# Designing a minibinder for S-adenosylmethionine decarboxylase proenzyme 2

The target is S-adenosylmethionine decarboxylase proenzyme 2, the precursor of an enzyme in polyamine synthesis.

Target sequence: MEYSTFGKHIIVDLWGVDFSLLDDMYFLEHHLIHAADLSGAHVLNVSTKEFDPHGVTVLVLLSESHLSIHTYPEQNFAAIDCYTCGTTVEPQIAIDYIVSILKPNEMHIRRLIRGIGEIVNTD

Starting binder, 67 residues: GMSPEERRANAEGLYQFLKSYMETGDAEAAMEEVRGYMKSEEPSEEAKEDAQPVLRILEELRRRAQQ

Modelled complex:
């Protein structure tokens, strides 16, 4: 039995990312849109905020849910999550692309299935 | 290592390999472009290392297109 509420959710912490990339609003927005496109998702809207003195948040609204990043350039850290419903979008492709662009020293990842009566870690 | 400007240009170049596949549907051609780039003398060794994950992404995109 398939659930209409079925979704894949990938949560990622990136450490050791270059300060200058994490504080670059246009770079992050540009490449998150690319990541979403590569995953097969359809981008509906993008909301981006640059913080004082440093830090960027990009929220990409998808037909299939969302892709987001929150950066902490002073700590060389970024928090990313991608939540997609259905089976045609592959959030791992978006994550793999972003990792290839940001080149972190260390990555922590959780892959979750949700909307089936419980949240299941599939790592 | 790369300067910030070089990293941004490199990132855009890596995307262009993937975009070429998305526009043409020809994963083998895109992968050959990446391999040619990695064998050329112009890119730094760091830039070539950055291109390796692009091959893996192209392989996955090809696999999904044939599902």
């Amino acid at each position: 039995m398939e659930y209409s509420t079925f979704g894949k959710h990938i949560i990622v912490d990136l450490w050791g990312v270059d300060f200058s990339l994490l504080d670059d609003m246009y770079f992050l927005e540009h490449h998150l849109i690319h990541a979403a496109d590569l995953s097969g998702a359809h981008v509906l809207n993008v909301s981006t905020k640059e913080f004082d003195p440093h830090g960027v948040t990009v929220l990409v609204l998808l037909s299939e849910s969302h892709l987001s990043i929150h950066t902490y350039p002073e700590q060389n850290f970024a928090a990313i999550d991608c939540y997609t419903c259905g089976t045609t979008v592959e959030p791992q492709i978006a994550i793999d692309y972003i990792v290839s662009i940001l080149k972190p020293n260390e990555m922590h990842i959780r892959r979750l299935i949700r909307g089936i009566g419980e949240i299941v870690n599939t790592d | 290592g790369m300067s910030p400007e070089e990293r941004r240009a490199n990132a855009e170049g890596l995307y262009q390999f993937l975009k070429s596949y998305m526009e043409t549907g020809d994963a083998e051609a895109a992968m050959e472009e990446v391999r040619g780039y990695m064998k050329s003398e112009e890119p730094s060794e760091e830039a070539k290392e950055d291109a390796q994950p692009v091959l893996r992404i192209l392989e996955e995109l090809r696999r999904r297109a044939q599902q």

The site is mostly helical, drawing on target residues from D18 to S39 and from T88 to K103. All structures and binding outcomes here come from computation, not measurement. The starting binder, which has no reliable placement on the target, is the first running best, and each round edits the running best of the moment.

## Helix 1 and helix 3 of the binder

Q: Round 1 changes P to E at position 4 and R to L at position 8. Is predicted binding up, down or flat?

A: Down. Neither version of helix 1 settles convincingly on the target, so contacts cannot explain the result. Both edits are dropped.

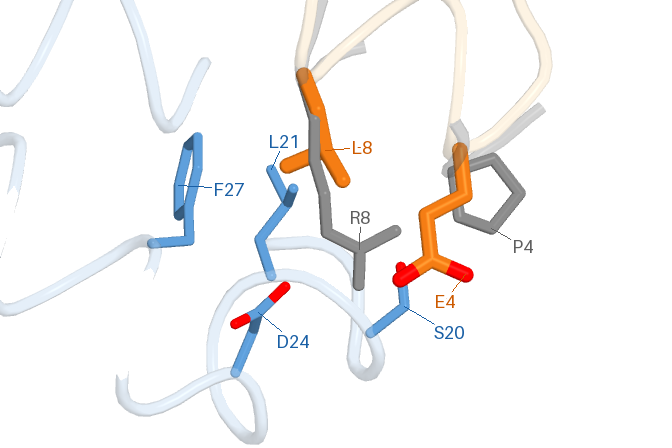
P to E at position 4 and R to L at position 8 near target S20, L21, D24 and F27, with old side chains gray, new ones orange and target residues blue. Dashes in these pictures mark polar contacts in a single prediction; the text follows the consensus of the predictions, so the two can differ.

Q: Round 2 changes L to I at position 14 and P to V at position 53. Is this variant predicted to be the better binder?

A: Yes, predicted better. A defined pose appears, with binder I14 in helix 1 against target Y97 and S100, and binder V53 in helix 3 against S100. Both branched side chains may suit this surface, though their effects cannot be separated. Both carry forward.

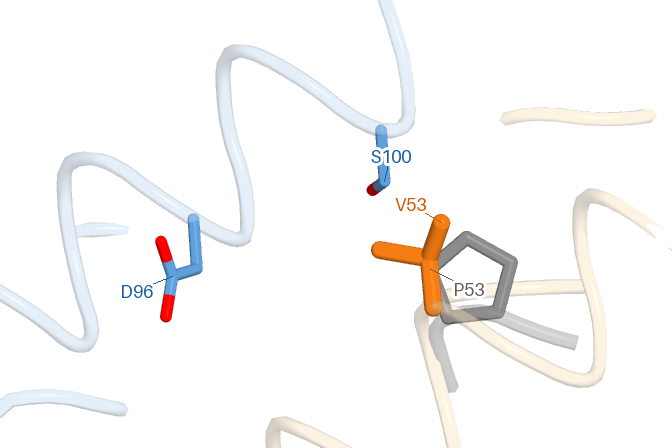
P to V at position 53, with target D96 and S100.

Q: Round 3 changes S to M at position 44 and V to P at position 53. Is the modelled interaction likely to be reinforced?

A: No, likely undermined. Binder S44 has no lasting contact and V53 rests on target S100; with both replaced, the pose becomes uncertain. Neither edit can be singled out, and neither is kept.

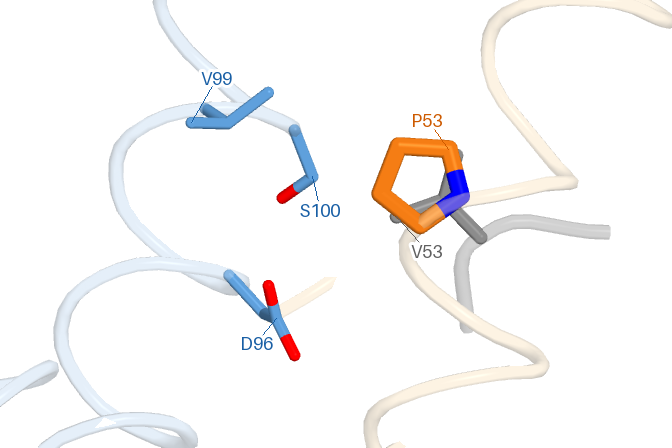
V to P at position 53, with target D96, V99 and S100.

Q: Round 4 changes R to Q at position 7 and T to S at position 24. What is the verdict on predicted binding: help, hindrance or neither?

A: A help. Binder R7 lies against target L21 and K103, while Q7 keeps only L21. Removing a positive charge beside a lysine may be useful, but position 24, which makes no stable contact either way, changes too. The pair joins the running best.

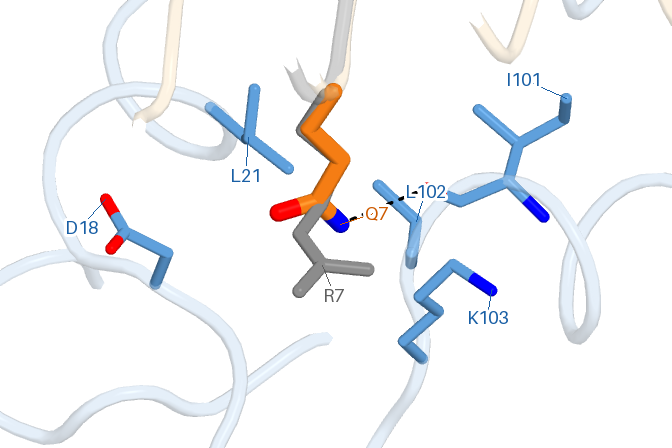
R to Q at position 7, with target D18, L21, I101, L102 and K103.

Q: Round 5 changes L to R at position 61. Does predicted binding go up, go down or stay flat?

A: Up. Binder L61 packs against target I93, whereas R61 reaches the acidic E90 and forms a salt bridge. Binder A11, E12 and Y15 also gain hydrogen bonds to target Y97, H34 and D37, respectively. Binder I57 leaves target Y97, and binder E60 no longer crowds the like-charged target D96. The new charge pairing plausibly helps seat the whole binder, and R61 is kept.

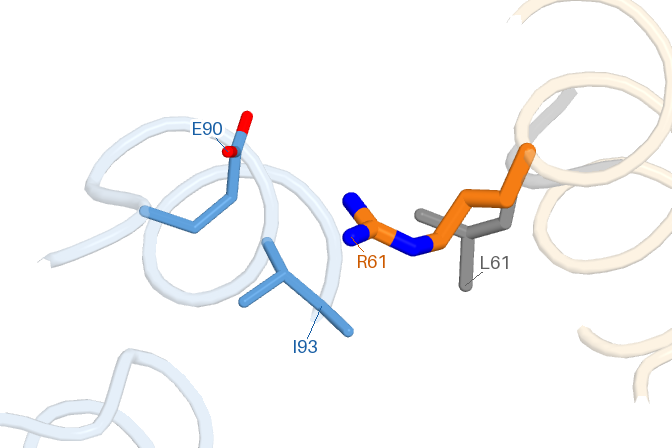
L to R at position 61, with target E90 and I93 and the old binder laid onto the new pose.

## The face toward target H34 and L38, and its surroundings

Q: Round 6 changes L to M at position 18. Is the variant predicted to bind better?

A: No, predicted far worse. Binder L18 nestles against target L38 and Y97, and with methionine no dependable pose remains. This hydrophobic spot probably prefers leucine's compact, branched shape to a longer, flexible chain. L18 stays.

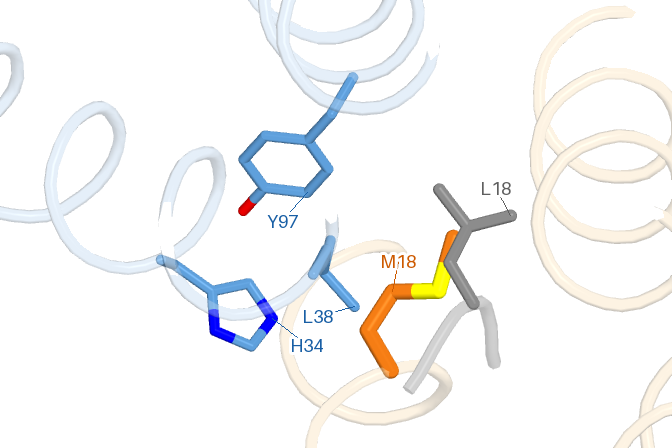
L to M at position 18, with target H34, L38 and Y97.

Q: Round 7 changes E to A at position 5. Is this likely to reinforce the modelled interaction?

A: No, likely left about as is. Neither side chain holds a contact with the target from this spot in helix 1, which fits the unchanged result. The running best keeps E5.

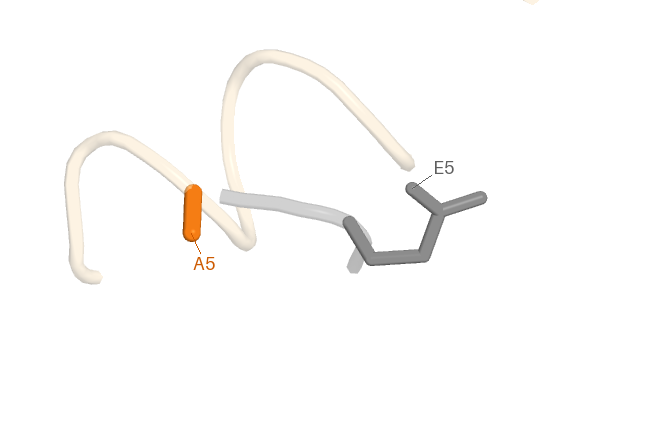
E to A at position 5, with the old binder laid onto the new pose and no target residue close enough to draw.

Q: Round 8 changes A to P at position 51. Does the model call it a help, a hindrance or neither?

A: A large hindrance. Binder A51 has no regular target partner, yet the variant loses its clear placement. Proline lacks the backbone hydrogen used in helical bonding and may distort helix 3 here. The edit is discarded.

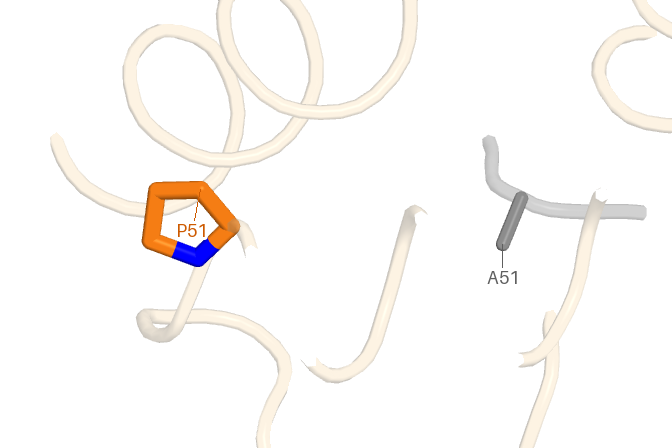
A to P at position 51, with the variant laid onto the earlier pose and no target residue close enough to draw.

Q: Round 9 changes Y to R at position 15. Up, down or flat for predicted binding?

A: Far down. Binder Y15 packs against target H34, L38 and Y97 and hydrogen bonds to D37. Arginine could in principle pair with D37, but the variant finds no convincing pose, perhaps because it cannot reproduce tyrosine's fit. Y15 stays.

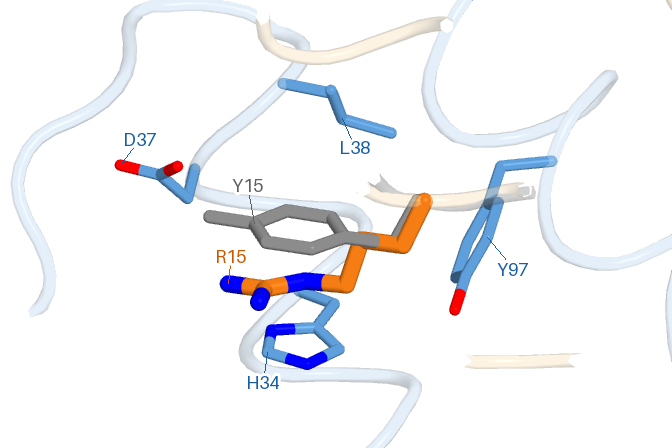
Y to R at position 15, laid onto the earlier pose, with target H34, D37, L38 and Y97.

Q: Round 10 changes M to Y at position 22. Is this predicted to make a better binder?

A: No, predicted much worse. Binder M22 lies against target L38 and I93, while the tyrosine variant cannot be placed with confidence. A rigid ring may be too bulky where methionine can bend to fit. The edit is dropped.

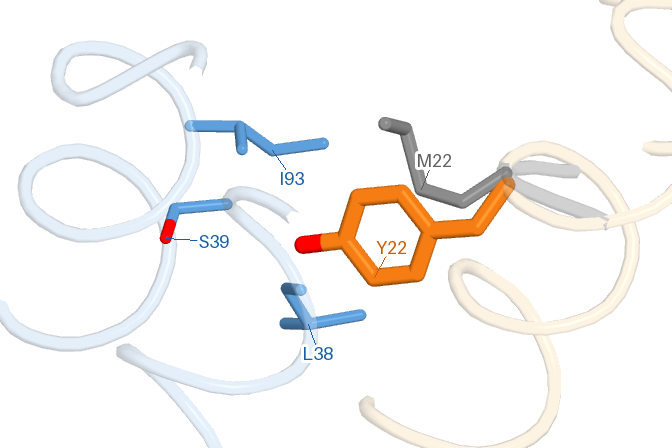
M to Y at position 22, laid onto the earlier pose, with target L38, S39 and I93.

Q: Round 11 changes Q to N at position 7. Is the predicted interaction likely to be reinforced?

A: No, likely undermined. Binder Q7 packs against target L21, which N7 only grazes. Asparagine has the same amide on a chain one carbon shorter, so reach seems to matter. Q7 stays.

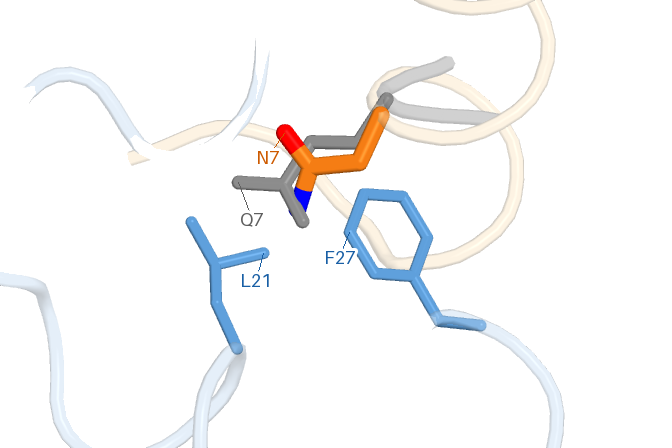
Q to N at position 7, with target L21 and F27.

Q: Round 12 changes Y to K at position 15 and D to L at position 50. Help, hindrance or neither for predicted binding?

A: A major hindrance. The edits remove binder Y15's ring and its bond to target D37, along with binder D50's salt bridge to target K103. No reliable pose survives. Either loss could be responsible, and both edits are dropped.

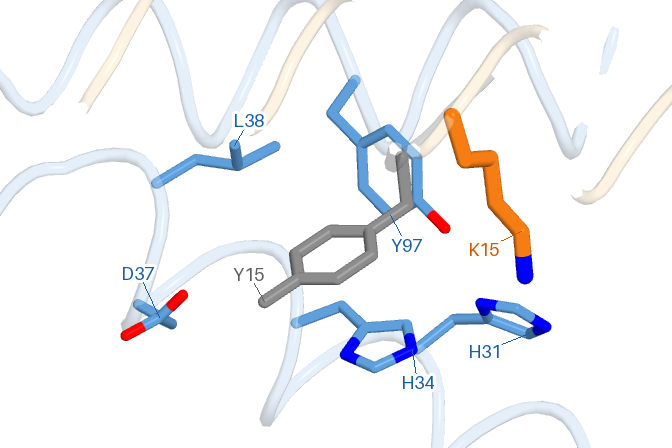
Y to K at position 15, laid onto the earlier pose, with target H31, H34, D37, L38 and Y97.

Q: Round 13 changes E to K at position 12. Is computed binding up, down or flat?

A: Sharply down. Binder E12 hydrogen bonds to target H30 and H34 and packs against H34; with lysine, the placement is lost. These histidines appear to want a hydrogen bond acceptor, which lysine's positive tip cannot supply. E12 stays.

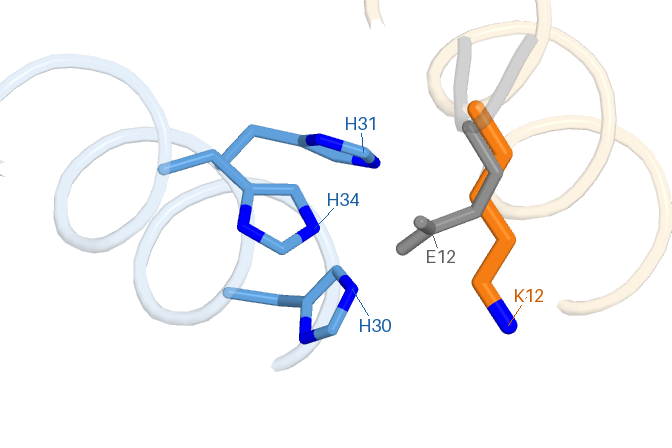
E to K at position 12, laid onto the earlier pose, with target H30, H31 and H34.

Q: Round 14 changes Y to F at position 15. Is the variant predicted to be the better binder?

A: No, predicted far worse. Phenylalanine retains the ring that meets target H34, L38 and Y97, but lacks the hydroxyl that bonds to D37, and the pose becomes unreliable. Alongside the arginine and lysine variants, this suggests the position needs ring and hydroxyl together. Y15 stays.

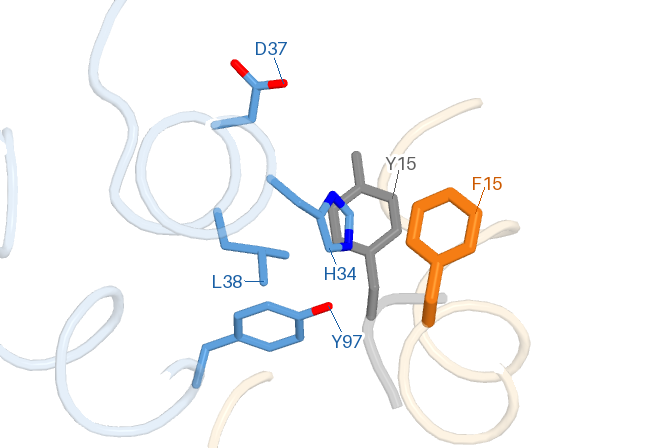
Y to F at position 15, with target H34, D37, L38 and Y97.

## The region around target D96 and K103, and the binder's periphery

Q: Round 15 changes I to L at position 57. Is the modelled interaction likely to be strengthened?

A: No, likely weakened. Both side chains rest against target D96 from helix 3, so the contacts do not explain the difference. Isoleucine's branching may simply fit better, and I57 stays.

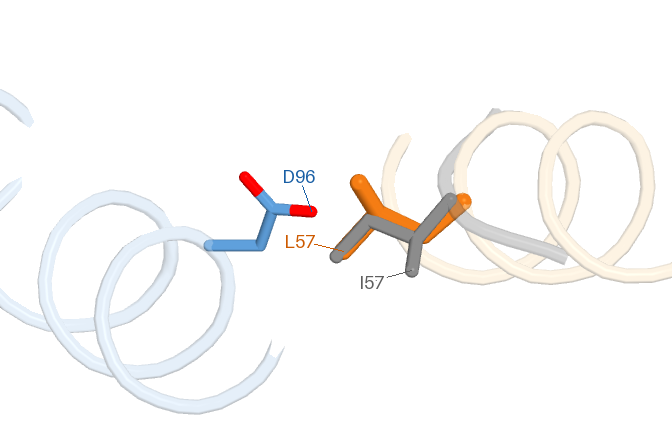
I to L at position 57, with target D96.

Q: Round 16 changes V to P at position 53. What is the verdict for predicted binding: help, hindrance or neither?

A: A help. Binder V53 packs against target S100, while P53 only brushes D96, but its neighbours gain. Binder E46 forms a salt bridge with target K103, binder D50 a backbone hydrogen bond with target S100, and binder V54 packs against target D96. Binder A11, K19 and M22 give up contacts with target Y97, L38 and I93, respectively. Proline may reposition helix 3 favorably, and it carries forward.

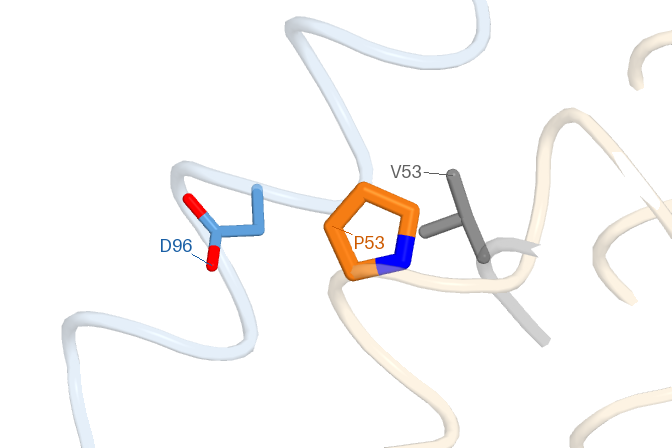
V to P at position 53, with target D96 and the old binder laid onto the new pose.

Q: Round 17 changes N to A at position 10 and Q to A at position 16. Is predicted binding up, down or flat?

A: Far down. Binder N10 only skims target K103, and neither Q16 nor the alanines hold a target contact. Binder A11 regains its bond to target Y97, but binder E46 loses its salt bridge to target K103 and binder D50 its bond to target S100. The damage looks indirect and cannot be assigned to one edit. Both are dropped.

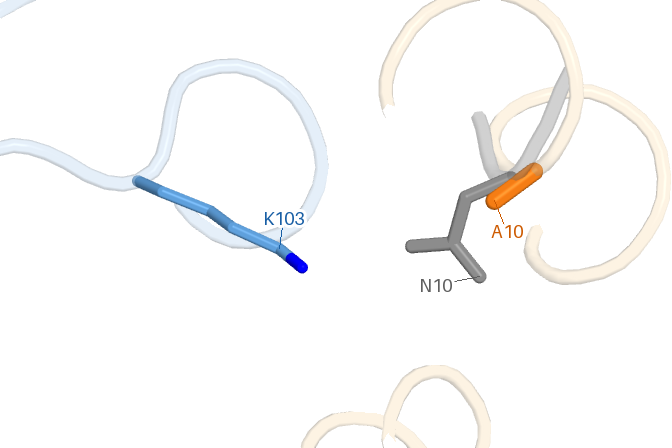
N to A at position 10, with target K103.

Q: Round 18 changes E to A at position 5 and S to M at position 44. Is this variant predicted to bind better?

A: No, predicted far worse. Neither position engages the target, before or after. Binder A11, E12 and K19 gain contacts, but binder Q7 leaves target L21, M22 leaves target L38, and E46 loses target K103. Round 7 hints that M44 is the likelier cause, though it tests A5 on an earlier design. Neither edit is kept.

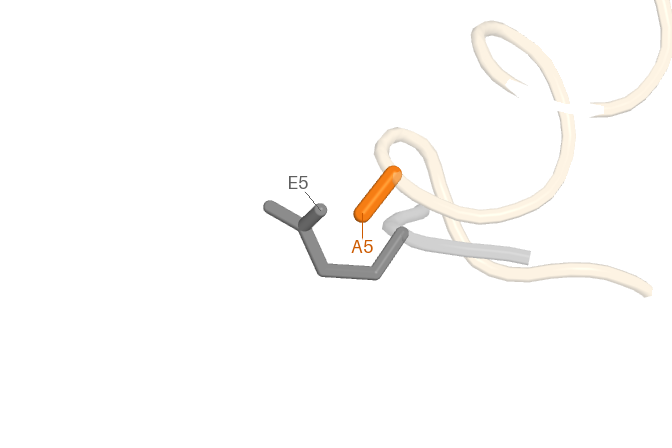
E to A at position 5, with the old binder laid onto the new pose and no target residue close enough to draw.

## The whole interface

The overall best is the round 16 design, with a confident modelled interface and far better predicted binding than the start. It carries R to Q at position 7, L to I at position 14, T to S at position 24 and L to R at position 61; position 53 is back to proline.

Final binder: GMSPEEQRANAEGIYQFLKSYMESGDAEAAMEEVRGYMKSEEPSEEAKEDAQPVLRILEERRRRAQQ

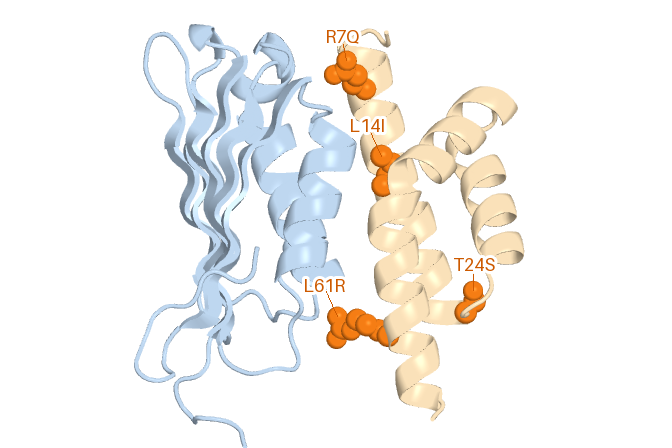
The whole final complex, with the target pale blue, the binder pale orange and side chains that differ from the start as orange spheres.

The predictions favor a hydrophobic centre on helix 1, with binder I14, Y15, L18 and M22 covering the patch around target L38 and Y97. Position 15 wants tyrosine, whose hydroxyl reaches target D37, position 18 leucine, and position 22 a flexible nonpolar chain. Nearby, they favor an acidic binder E12 for target H30 and H34, and a Q7 long enough to reach target L21. Binder R8 and K19 add salt bridges to target D24 and D37.

On helix 3, they favor proline at 53, isoleucine at 57, and acidic E46 and D50 facing target K103. Position 61 suits arginine, which in the final model bonds to the backbone of target T88 and packs against I93.

The predictions argue against reversing the charge at binder position 12, shortening 7, placing a ring at 22 or putting proline at 51. They also discourage assuming that conservative swaps, or edits away from the target, are harmless.